Designing a nanobody against profilin from Heteroconchia

This site on Heteroconchia profilin, an actin-binding protein, combines aromatic and aliphatic side chains on helices with charged residues and polar loops. A binder must cover the greasy surface without stranding polar groups away from water. All structures and binding effects described here are computed, not measured.

Target sequence: MGTLEQMPSSWNEYIGTVLSDSGHVSRSAIYGISDSRKWASSAGFDVTSDEVRSLVVGFTDPSRLWKDGVHLGGRKYTCTRSESSLIVGRESADGNGCVIFRCCKCLVIGTHEGEAHPGGCYSVVTKLGEYLKEHGI

Starting nanobody, numbered sequentially rather than by an antibody scheme: EVQLVESGGGLVQPGGSLTLSCAASGSTLGISDMAWYRQAPGKKRELVAGIGYLDRTKYMDSVKGRFTISRDNAKNSVYLQMNSLRAEDTAVYYCAAPKLRPGEITRYWGQGTLVTVSS

The first trial is S27V in the binder's CDR1, where serine grazes target H135. Should it be adopted, the target is predicted to be held about equally tightly. Valine only brushes target Y131 and H135, probably burying too little to matter. The starting design remains the current lead.

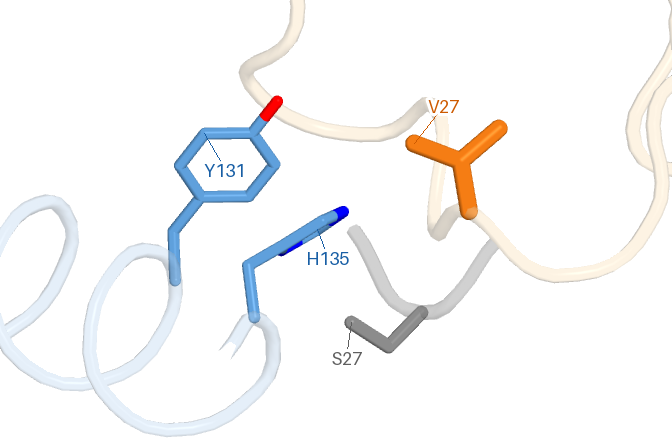
S27V beside target Y131 and H135, with the old binder laid onto the new pose, the old side chain gray, the new one orange and target residues blue. The close-ups each come from a single predicted structure, whose polar contacts are dashed; the discussion ignores those that don't recur across predictions.

Next comes L100F+P102E in CDR3. Leucine rests against target Y131, L132, H135 and I137, and proline against target W39 and K105. The predicted direction for binding is upward, and the pair joins the current lead. In a shifted pose, F100 keeps leucine's partners and adds target W11 and Y14, while E102 retains only W39. A ring bridging both groups of helical residues plausibly helps, though this trial cannot separate the replacements.

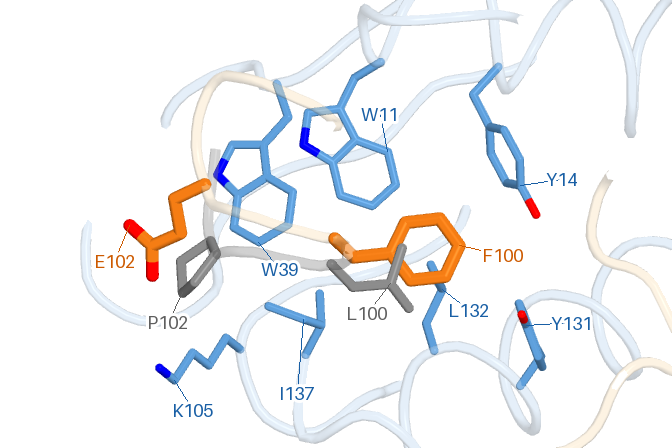
L100F+P102E with target W11, Y14, W39, K105, Y131, L132 and I137.

F100P+T106P changes that ring and a CDR3 threonine with no lasting target contact. Modelling places it far below the current lead. No reliable pose emerges. Lost aromatic packing or a loop constrained by the prolines could be responsible.

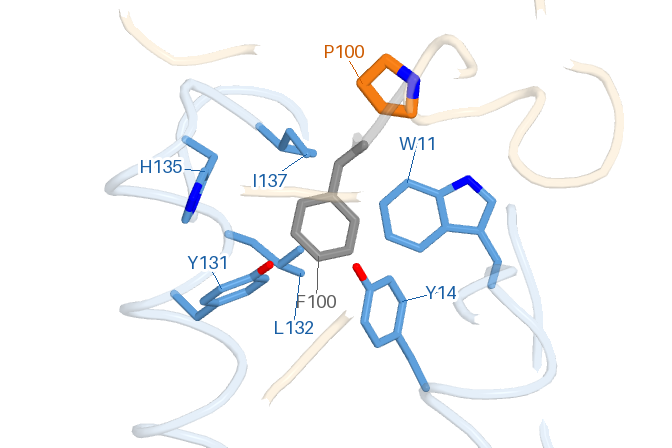
F100P among target W11, Y14, Y131, L132, H135 and I137.

F100Y adds a hydroxyl to the ring lodged between the target's helices. As far as predicted binding goes, it is detrimental. The pose shifts, and tyrosine keeps only target W11 and I137, suggesting that this largely nonpolar pocket accommodates a polar tip poorly.

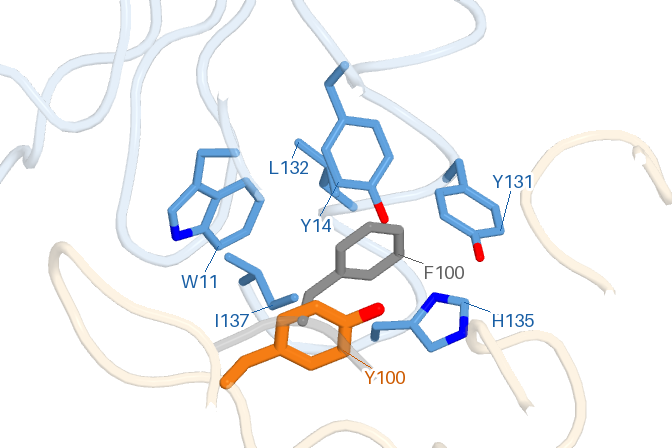
F100Y among target W11, Y14, Y131, L132, H135 and I137.

F100S+I105Y replaces the same phenylalanine and a CDR3 isoleucine lying against target S9, S10, W11 and Y14. Should the pair be adopted, the target is expected to be held far more weakly. The binder cannot be placed with confidence. Serine may leave the pocket empty and tyrosine may crowd its neighbours, but neither effect is isolated.

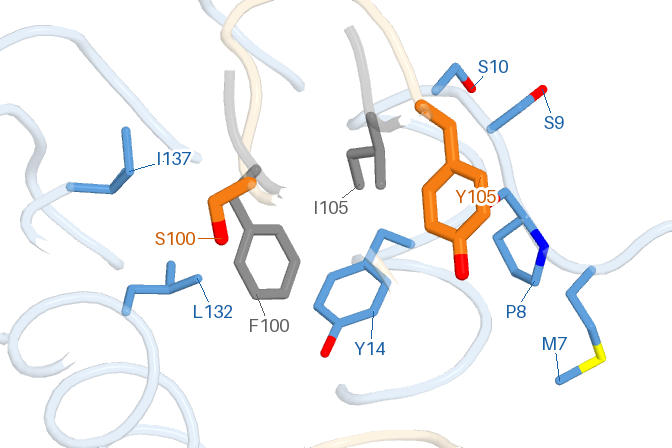
F100S+I105Y laid onto the earlier design's pose, with target M7, P8, S9, S10, Y14, L132 and I137.

Y53K replaces a CDR2 tyrosine that leans on target K127. In summary, predicted binding moves downward. Lysine only skims target V18, V124 and K127. It probably sacrifices the ring's broad packing surface while bringing two positive charges together.

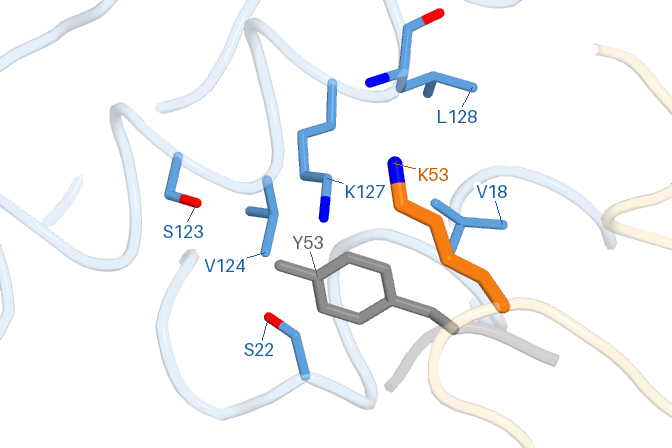
Y53K near target V18, S22, S123, V124, K127 and L128.

F100V puts a small, branched side chain where phenylalanine reaches from target W11 and Y14 to Y131, L132, H135 and I137. The prediction ranks it below the current lead. Valine keeps only W11 and I137, and the shifted binder loses the hydrogen bond from its R101 backbone to target W11. Valine seems too short to span the pocket.

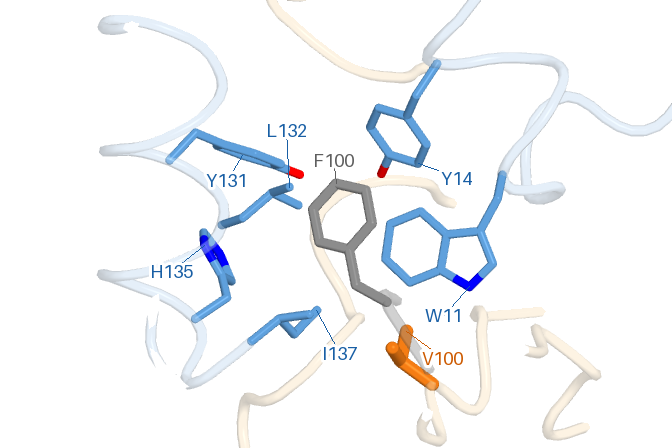
F100V among target W11, Y14, Y131, L132, H135 and I137.

I31L alters a CDR1 residue that now lightly touches target Y131. For modelled binding it is roughly neutral, and it is not kept. Leucine settles against target K127, L128 and Y131, and its backbone forms a hydrogen bond to target Y14. The contacts do not explain why no gain follows.

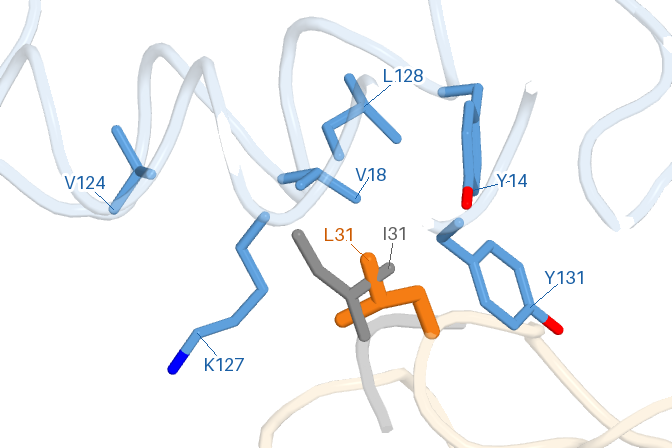
I31L with target Y14, V18, V124, K127, L128 and Y131.

F100I exchanges the ring between the target's helices for isoleucine. With this replacement, the predicted hold on the target is far weaker. There is no dependable pose. Shape apparently matters here as well as hydrophobicity, though why isoleucine fares worse than valine is unclear.

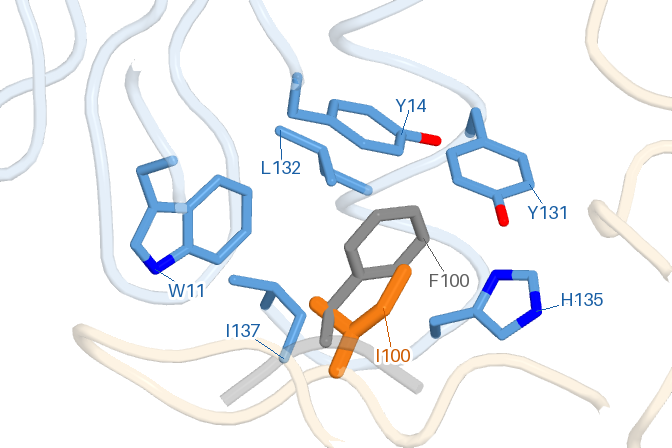
F100I among target W11, Y14, Y131, L132, H135 and I137.

R101G removes the side chain of a CDR3 residue that bonds to target W11 through its backbone. Computed binding moves upward, and the replacement enters the current lead. Glycine keeps the same hydrogen bond, so the contacts offer no explanation. Greater backbone freedom or removal of an unneeded charge may help.

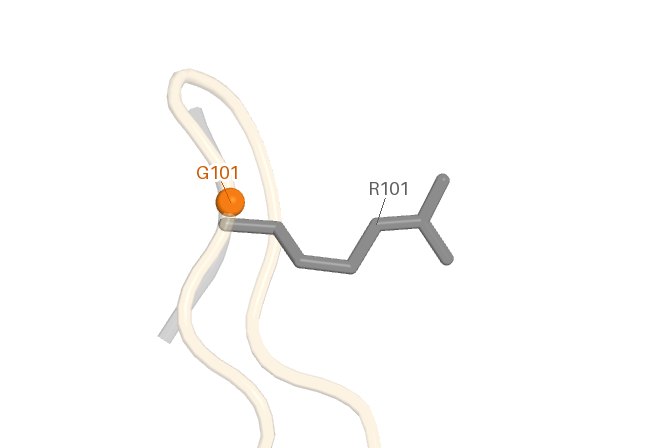
R101G, with no target residue close enough to be drawn.

G103W replaces a CDR3 glycine in glancing contact with target W11. Modelling puts it far below the current lead. Tryptophan lies against target R37, and CDR1 gains hydrogen bonds to target E134 and H135. However, binder D33 loses its bonds to target Y14 and Y131, and binder Y37 its bond to target M7. The added bulk likely disturbs the wider interface.

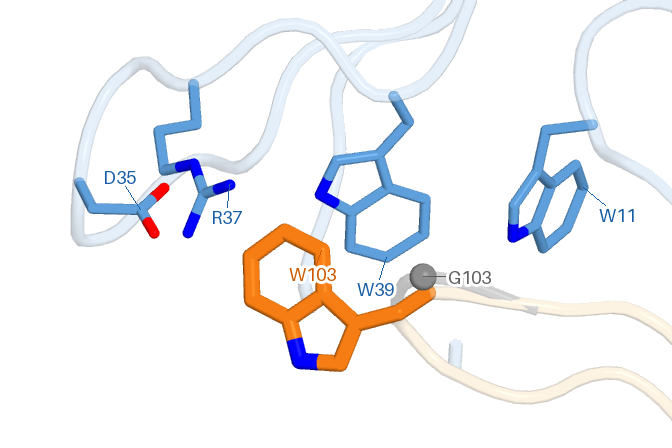
G103W with target W11, D35, R37 and W39.

P98D changes a proline near the start of CDR3 that sits against target M7. As far as predicted binding goes, it is strongly beneficial, and the variant becomes the current lead. Aspartate itself only grazes target M7 and P8. Elsewhere, the binder's I31 backbone bonds to target H135, its K58 bonds to the backbone of target Q6, and its D33 meets M7, while some other contacts with target M7 and Y131 disappear. The benefit may be indirect, with the loop resettling once proline is gone.

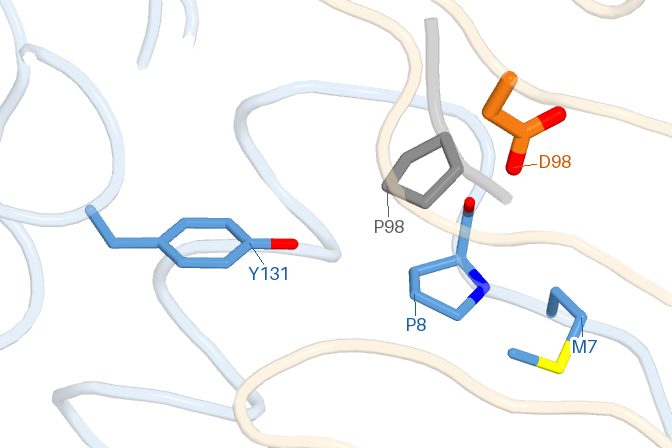
P98D with target M7, P8 and Y131.

D33F+E102L makes two acidic residues hydrophobic. D33 in CDR1 touches target M7, while E102 now lies against target W39 and forms a salt bridge with target K105. Should both be adopted, a far weaker hold is predicted. No trustworthy pose results. Crowding at position 33 or a poor fit at 102 is possible, but the effects cannot be separated.

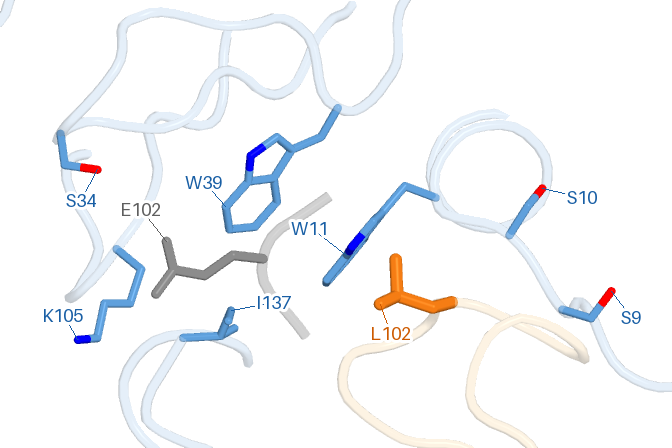
E102L laid onto the earlier design's pose, with target S9, S10, W11, S34, W39, K105 and I137.

L29Q puts an amide where a CDR1 leucine rests on target H135. Predicted binding shows essentially no movement, and the current lead stands. Glutamine brushes target H135 and G136, suggesting a tolerant position at the rim.

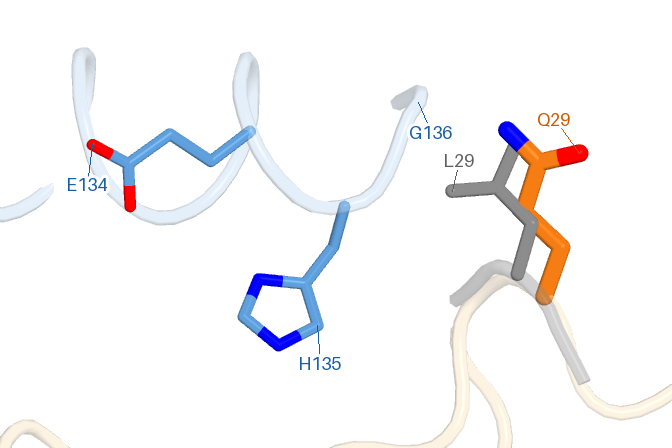
L29Q near target E134, H135 and G136.

G30V adds a side chain to the neighbouring glycine, which just reaches target H135. The prediction places it below the current lead. Valine presses against H135, but the binder's I31 backbone loses its hydrogen bond to that residue, probably a poor exchange.

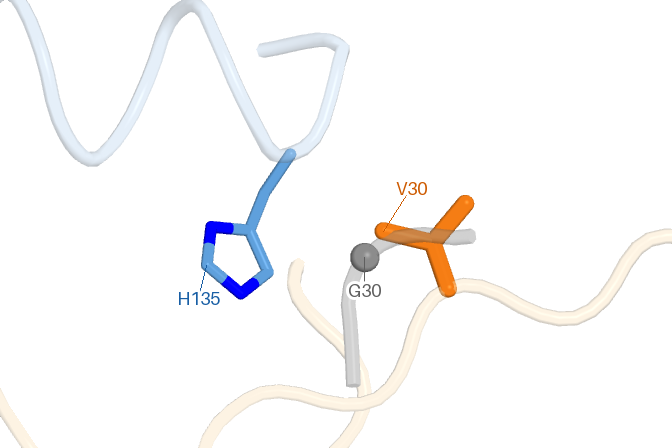
G30V beside target H135.

E102P restores the original proline where glutamate contacts target W39 and pairs with target K105. For predicted binding it is about neutral, so glutamate stays. Proline lies against target W39 and I137. The salt bridge thus appears dispensable, which points to L100F as the source of the earlier paired gain, although the surrounding sequence has since changed.

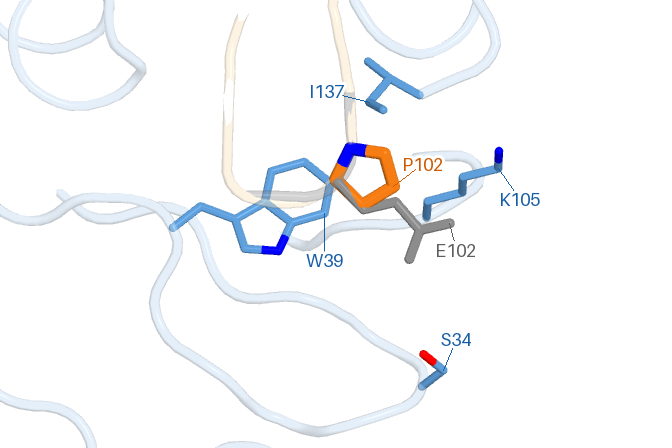
E102P with target S34, W39, K105 and I137.

The best design overall carries P98D+L100F+R101G+P102E. It has a confidently modelled interface and is predicted to bind far better than the starting nanobody.

Final sequence: EVQLVESGGGLVQPGGSLTLSCAASGSTLGISDMAWYRQAPGKKRELVAGIGYLDRTKYMDSVKGRFTISRDNAKNSVYLQMNSLRAEDTAVYYCAADKFGEGEITRYWGQGTLVTVSS

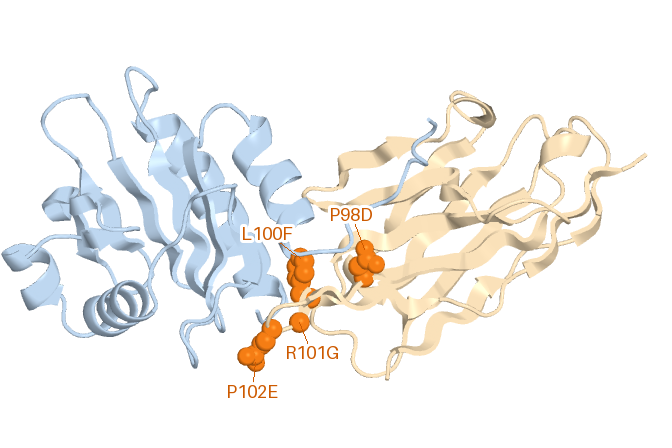
The whole final complex, with the target pale blue, the binder pale orange and side chains that differ from the start as orange spheres.

The predictions favor an interface built around CDR3. Binder position 100 prefers phenylalanine, which spans target W11, Y14, Y131, L132, H135 and I137. Beside it, binder I105 covers target S10, W11 and Y14, and the backbones of binder G101 and E104 bond to W11. Glycine is favored over arginine at 101 and aspartate over proline at 98, perhaps for the loop shape they allow. Outside CDR3, tyrosine is preferred to lysine at 53, and the binder's L47 and K58 engage the target's N-terminal loop.

Binder positions 27, 29, 31 and 102 tolerate the single replacements tried. The predictions argue against tyrosine, valine or isoleucine at 100, against added bulk at G30 or G103, and against the pairs F100P+T106P, F100S+I105Y and D33F+E102L. They favor keeping the aromatic pocket filled and the binder's glycines at 30, 101 and 103 in place.